# A nanobody against bacterial methionyl-tRNA formyltransferase

The site in question on bacterial methionyl-tRNA formyltransferase poses a problem of mixed chemistry. Short strands offer backbone groups and small or polar side chains, while a neighboring loop places an aromatic ring directly beside an acid. A binder must cover the nonpolar surface without leaving polar groups buried and unpaired.

Nothing here is measured in a laboratory: the structures are predicted, and each effect is judged by how a model rates the interface.

Target sequence: MATYEGWCKADDVQVKWEENTSTVFNMIRGADPQPGANTTFNGTKLSLYDAAASSDNTAIPGTVISIGEFGIQISTGDGAVNIGRVRESGSGKVTSSEWAESVGLAVGDLLGT

Starting nanobody: EVQLVESGGGLVQPGGSLRLSCAASGFTFSTYAMAWFRQAPGKEREFVAESLSSNSNFYGASVVGRFTMSRDDSKNTVYLQMNSLRAEDTAVYYCAASKIRTTGGSPAYWGQGTLVTVSS

The two are predicted to dock like this:
Amino acid sequence: MATYEGWCKADDVQVKWEENTSTVFNMIRGADPQPGANTTFNGTKLSLYDAAASSDNTAIPGTVISIGEFGIQISTGDGAVNIGRVRESGSGKVTSSEWAESVGLAVGDLLGT
Amino acid sequence: EVQLVESGGGLVQPGGSLRLSCAASGFTFSTYAMAWFRQAPGKEREFVAESLSSNSNFYGASVVGRFTMSRDDSKNTVYLQMNSLRAEDTAVYYCAASKIRTTGGSPAYWGQGTLVTVSS
């Protein structure tokens, strides 16, 4: 069991961006492909897939620090993760690039809001 | 014209090491994200590593702790140092490049690939 606050909660796979990179990375990869770790953007829930981790970047946790064809990079408590694909509820998986274009995501935007 | 040329693939024993190189031309290297992907027979292309800059590198779960990506902006080249190789690392490895943007995505350019075989 990873945490004491996650006893029997439906939100056990919700990403808390303020946690350190290893915790965020392991949650996302442990939930990939099912059920998919989730976050929100402008109130819309999305699941996160194809995580990669870096220890070399810091900003306010949850901040989008890069957008590109290979994924979107989001800051954590002590580093960053790259997310290669996402899925909104009721939709299929798409690349993070396709999703970012569809919702107008910009560097500096905050996930988990 | 954008060109990405991979080299350094080959046959290596399990537990061994190999270093891939990707020489890039046709764009301003420092404004592009560089990445390595791989594809094994019958599998989807898999993200391996990405470098946004010399001190911003990301690694996929299957390779973290074993592979190290680096870039040399003076030579327009990225490297993938692959240590502790396993049979599961057998794949064609592709170098890829995409312009870093503040909004939306941009198209990727892909190299031809270099084959890495991990086998006794």

Numbering runs sequentially along each chain and follows no antibody scheme. At the outset, the nanobody's CDR2 lies along target residues A52 to S54, while side chains from all three CDRs and the framework gather around target F70. Each step mutates the parent, meaning the best design so far, and is compared with it. All mutations are in the binder.

## CDR3 beside the target's F70 loop

The first step, S106R, replaces a CDR3 serine that only grazes target E69. The modelled interaction gets weaker, and the mutation is dropped. Arginine might be expected to pair with the glutamate, but the model cannot place this variant with confidence. A nearby opposite charge is evidently not enough, perhaps because the long side chain fits poorly here.

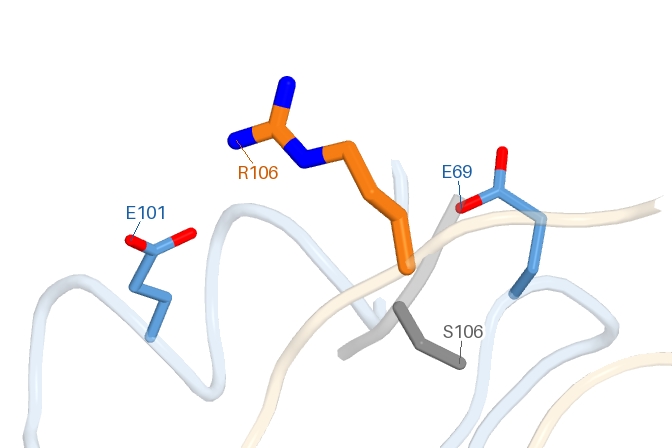
Binder mutation S106R is shown near target E69 and E101, with the old side chain gray, the new one orange and target residues blue. Only one of the repeated predictions is pictured each time, with dashes for its possible hydrogen bonds; the text follows the consensus of the predictions, so the two can differ.

I100E changes a CDR3 isoleucine that lightly brushes target S66. Predicted affinity increases, and this variant becomes the parent. The glutamate touches S66 just as lightly, so the contacts do not explain the gain. Possibly a charged side chain suits this marginal position better than a hydrophobic one.

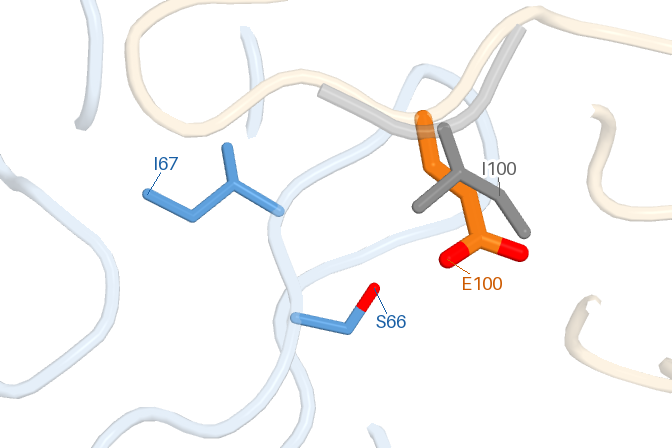
Binder mutation I100E is shown with target S66 and I67.

## CDR2 along the target strand

Y59S removes the ring from a CDR2 tyrosine whose backbone hydrogen-bonds to the backbone of target A53. The variant is far less likely to bind, by the model, and is set aside. No reliable pose emerges. Serine has the same backbone groups, so the ring may be needed to support the segment that presents them.

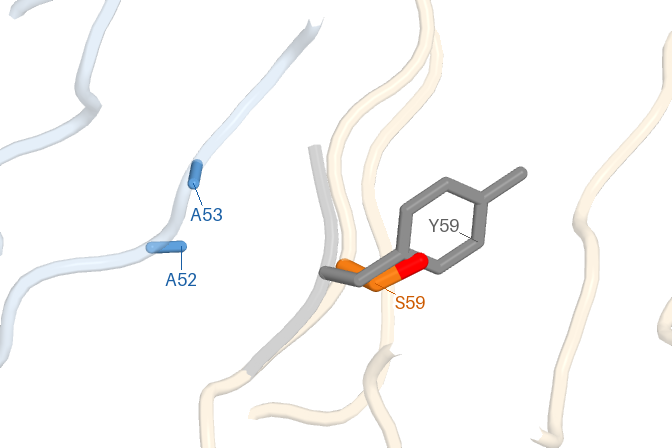
Binder mutation Y59S, laid onto the parent's pose, is shown with target A52 and A53.

Nearby in CDR2, N57 uses its backbone to hydrogen-bond with target S54. The mutation N57Y underperforms in silico, so asparagine stays. Tyrosine keeps that bond and gains no contact, which leaves the loss unexplained at the interface. Asparagine's tolerance of tight turns may matter to the loop.

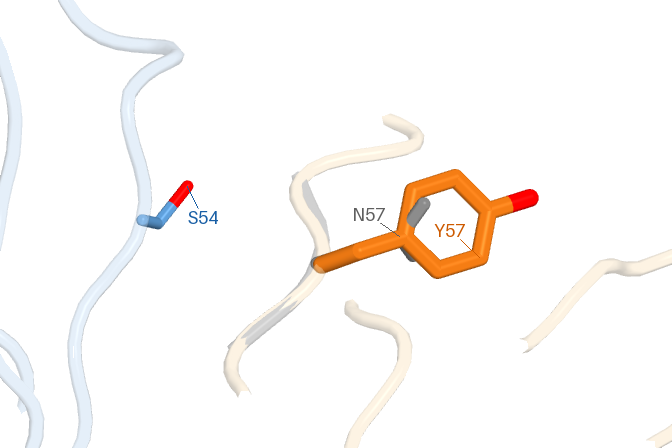
Binder mutation N57Y is shown beside target S54.

## The flanks of the interface

The next step combines S56N/T102R. In CDR2, S56 makes only glancing contact with target D56, and in CDR3, T102 forms a main-chain hydrogen bond with the backbone of target V107. Together the mutations are predicted to strengthen binding, and both are carried forward.

Binder N56 now hydrogen-bonds to target S54 and rests against target D56, while R102 preserves the bond to V107. The longer reach of the amide is a plausible explanation, but neither mutation is tested alone, so neither can take the credit.

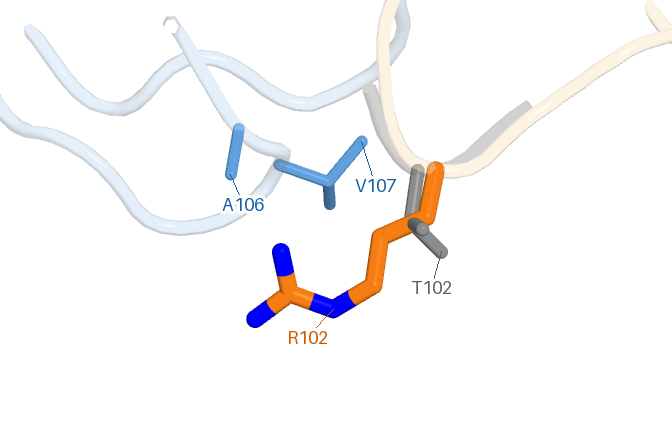
The T102R mutation of the binder is shown with target A106 and V107.

T103W enlarges a CDR3 threonine that sits against target A106. Predicted affinity decreases, and the parent stands. The tryptophan gives up A106 and merely skims target L105, suggesting that the large ring cannot settle where the compact threonine does.

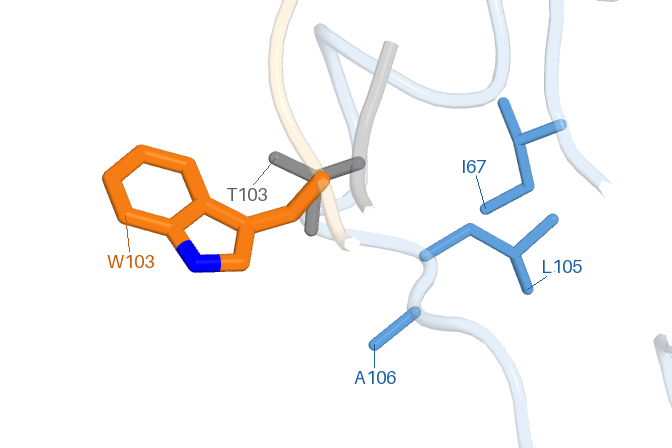
Binder mutation T103W is shown with target I67, L105 and A106.

## The surface around target residues 66 to 73

L52S shortens a CDR2 leucine that lies across target S66 and Q73. By the model, the variant is less likely to bind, and leucine is retained. Serine makes no consistent contact with the target. It is probably too short to cover the surface that leucine's nonpolar side chain reaches.

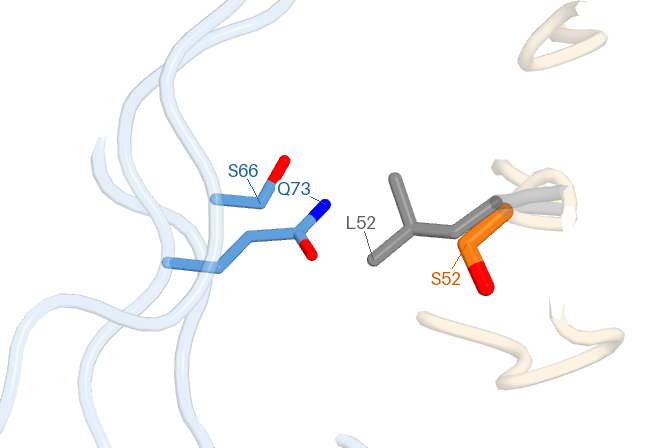
Binder mutation L52S is shown with target S66 and Q73.

In CDR3, G104 passes lightly over target I67, G68 and S97. With G104S, predicted affinity is essentially unchanged, and the parent keeps its glycine. Serine retains only a faint contact with I67. There appears to be room for a small side chain, though little for it to gain.

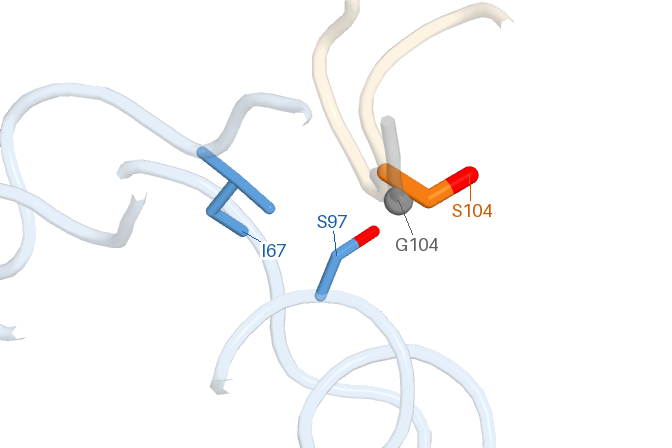
Binder mutation G104S is shown near target I67 and S97.

A108D puts an acid in place of the CDR3 alanine that nestles against target F70. The modelled interaction gets much weaker, and the mutation is discarded. The model finds no dependable arrangement for the complex. A carboxylate here would probably lose water against the phenyl ring and could also be repelled by target E69.

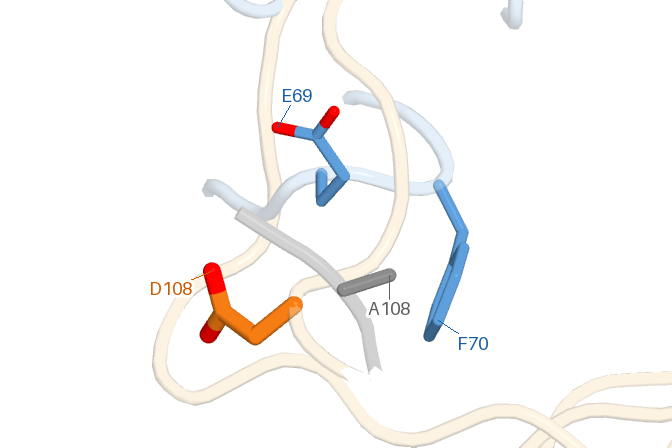
Binder mutation A108D, superimposed on the parent's pose, is shown with target E69 and F70.

L52Y returns to the leucine covering target S66 and Q73, this time with an aromatic replacement. It underperforms severely in silico and is not kept. The binder's placement becomes uncertain, so no new contacts can be trusted. Taken with the serine result, this suggests a space that needs filling but cannot take a broad, rigid ring.

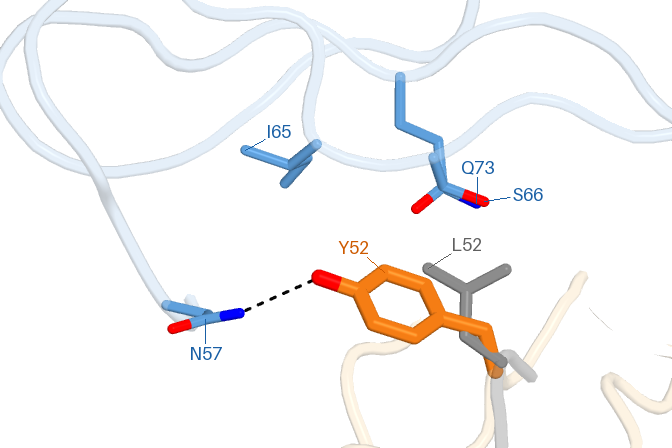
Binder mutation L52Y is shown with target N57, I65, S66 and Q73.

## The strand pairing and the outer loops

Y59N substitutes a small amide for the tyrosine whose backbone pairs with target A53. The mutation is predicted to weaken binding greatly, so tyrosine remains. The backbone hydrogen bond survives, but binder A61, in the framework, loses its contact with target R29. That bond alone is evidently insufficient, and the ring may help position the adjoining framework against the target's helix.

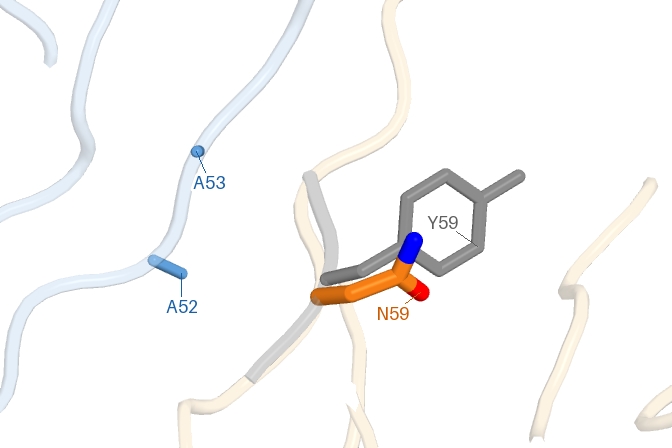
Binder mutation Y59N is shown alongside target A52 and A53.

G104W places the largest side chain where glycine skirts target I67, G68 and S97. Predicted affinity decreases sharply, and the parent is unchanged. The tryptophan leans on target E101, while binder T103 comes away from target A106. Since serine is tolerated here, the likely difficulty is bulk that displaces the loop.

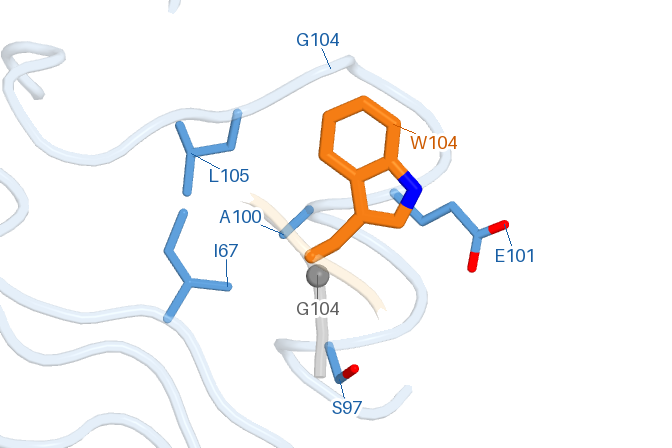
Binder mutation G104W is shown with target I67, S97, A100, E101, G104 and L105.

N55F replaces a CDR2 asparagine that is just within reach of target D56. This variant is less likely to bind, by the model, and goes no further. Phenylalanine finds a hydrophobic partner in target I65, but binder L52 loses target S66. Binder N56 also rearranges, now bonding to target S54 through its own backbone and to the backbone of target S55. The new contact seems to come at the cost of the loop's earlier fit.

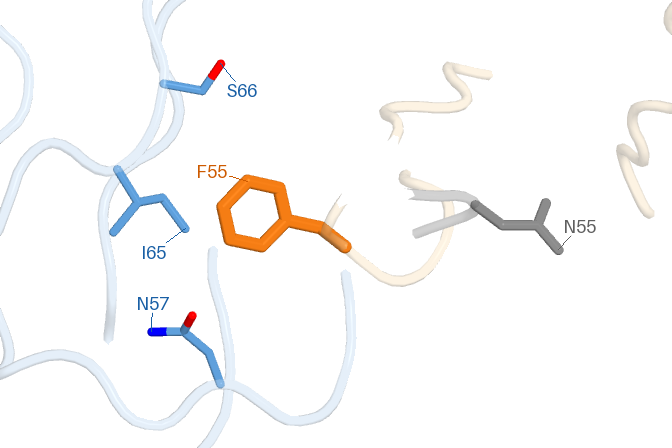
Binder mutation N55F is shown with target N57, I65 and S66, with the parent laid onto the new pose.

R102W/G104V alters both the arginine whose backbone bonds to target V107 and the glycine that brushes target I67, G68 and S97. The pair underperforms in silico, and neither mutation is adopted.

The new contacts are nonetheless extensive. W102 spreads over target I67, G68, E69, S97 and E101 and hydrogen-bonds to E69, while V104 meets target E101 and binder W110 reaches target F70. The V107 bond and the contact of binder T103 with target A106 disappear. CDR3 appears to shift to a less favorable position, although the blame cannot be assigned to either mutation.

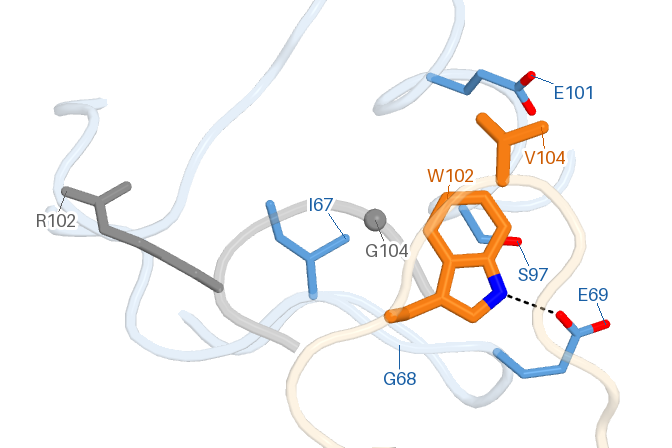
Binder mutations R102W/G104V are shown with target I67, G68, E69, S97 and E101, with the parent laid onto the new pose.

## The middle of the interface

Y59D introduces a negative charge at the tyrosine that pairs with the backbone of target A53. The modelled interaction gets far weaker, and the mutation is rejected. No trustworthy pose results. Serine, asparagine and aspartate all fare badly here, which points to loss of the large aromatic side chain as the shared cause, more than to charge.

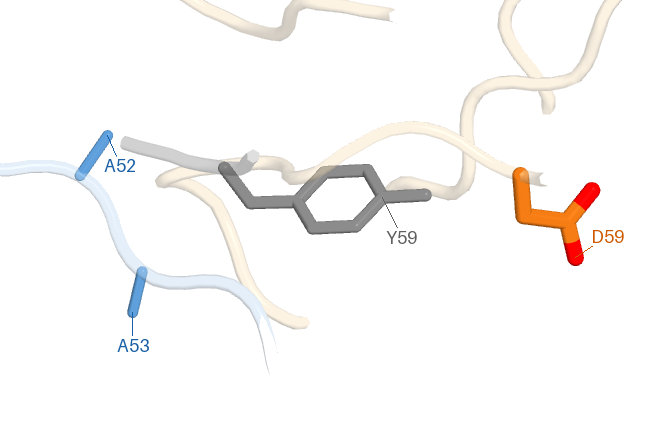
Binder mutation Y59D, overlaid on the parent's pose, is shown with target A52 and A53.

L52M exchanges the branched leucine over target S66 and Q73 for an unbranched side chain of similar size. The variant outperforms the parent in silico and takes its place. Methionine keeps the contact with Q73 but not with S66. Elsewhere, framework E44 gains a salt bridge to target R85, while binder R102 and T103 let go of target V107 and A106. A flexible nonpolar chain may let the binder settle differently, offering reach that serine lacks without the rigidity of tyrosine.

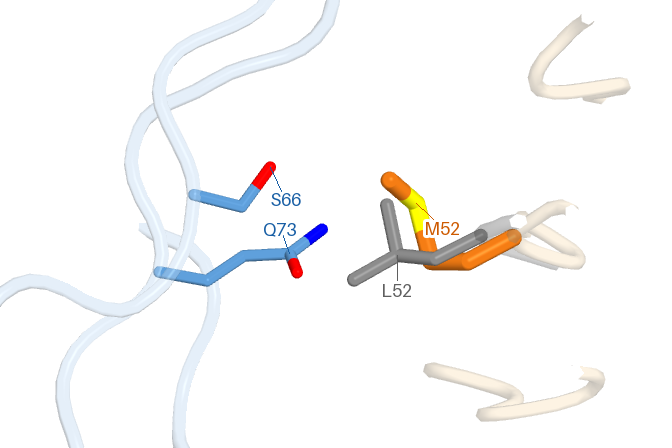
Binder mutation L52M is shown with target S66 and Q73.

A108G removes the methyl group that rests on target F70. It is predicted to weaken binding, so alanine stays. Glycine only grazes target E69. Binder R102 regains its backbone bond to target V107 and lies against that residue, and binder T103 returns to target A106, but these gains do not compensate. With aspartate also disfavored, the position seems to need a small nonpolar group against the ring.

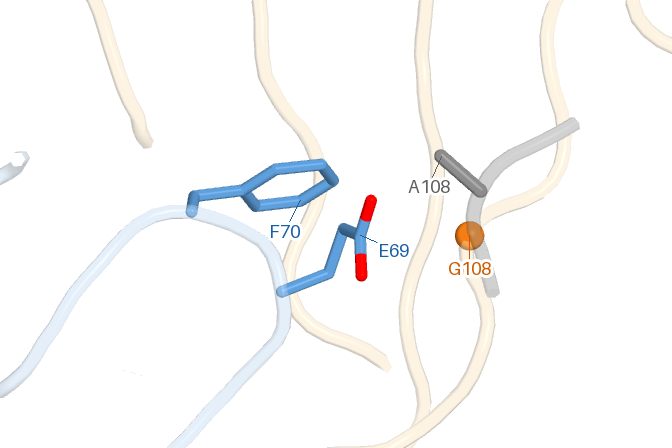
Binder mutation A108G is shown with target E69 and F70.

## The assembled interface

The best design carries L52M/S56N/I100E/T102R. Its interface is modelled with confidence, and its predicted binding is much stronger than that of the starting nanobody.

Final sequence: EVQLVESGGGLVQPGGSLRLSCAASGFTFSTYAMAWFRQAPGKEREFVAESMSSNNNFYGASVVGRFTMSRDDSKNTVYLQMNSLRAEDTAVYYCAASKERRTGGSPAYWGQGTLVTVSS

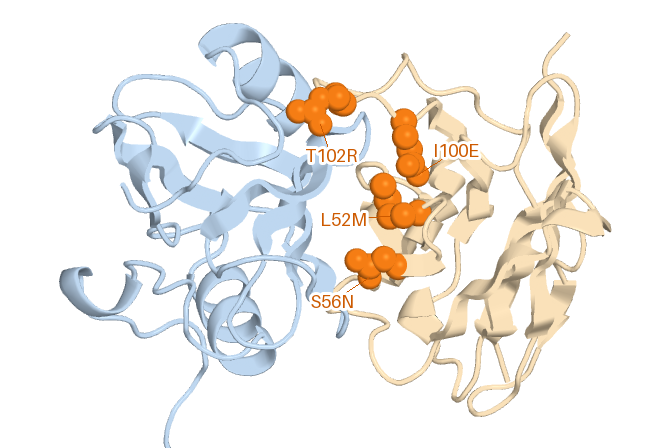
The whole final complex is shown with the target pale blue, the binder pale orange and the side chains that differ from the start as orange spheres.

## What the target asks of a binder

The predictions favor a close, largely nonpolar enclosure for target F70, formed by binder A35, F37, E50, A96, S98 and A108. Of these, only position 108 is varied, and it prefers alanine to either glycine or an acid. At target Q73, binder E50 supplies a hydrogen bond, and position 52 does best with a medium-sized, flexible nonpolar side chain. Methionine leads leucine, with serine apparently too small and tyrosine too bulky.

Along the target's A52 to S54 strand, the favored design has backbone hydrogen bonds from binder N57 and Y59, with asparagine preferred to tyrosine at 57 and the ring retained at 59. Binder F58, never mutated, covers this strand and target Q73 and A80 to N82. Binder N56 adds a bond to target S54, though its benefit is seen only together with R102. The framework completes the modelled interface, with F47 on target A52, A61 and V64 against the target's F25 helix, and E44 paired with target R85.

At the margins, the predictions favor glutamate over isoleucine at binder position 100, and glycine or serine at 104. They argue against arginine at 106, small polar residues at 59, and large aromatics at 55, 103 and 104. Additional contacts on these flanks can cost more than they return when they disturb the existing fit.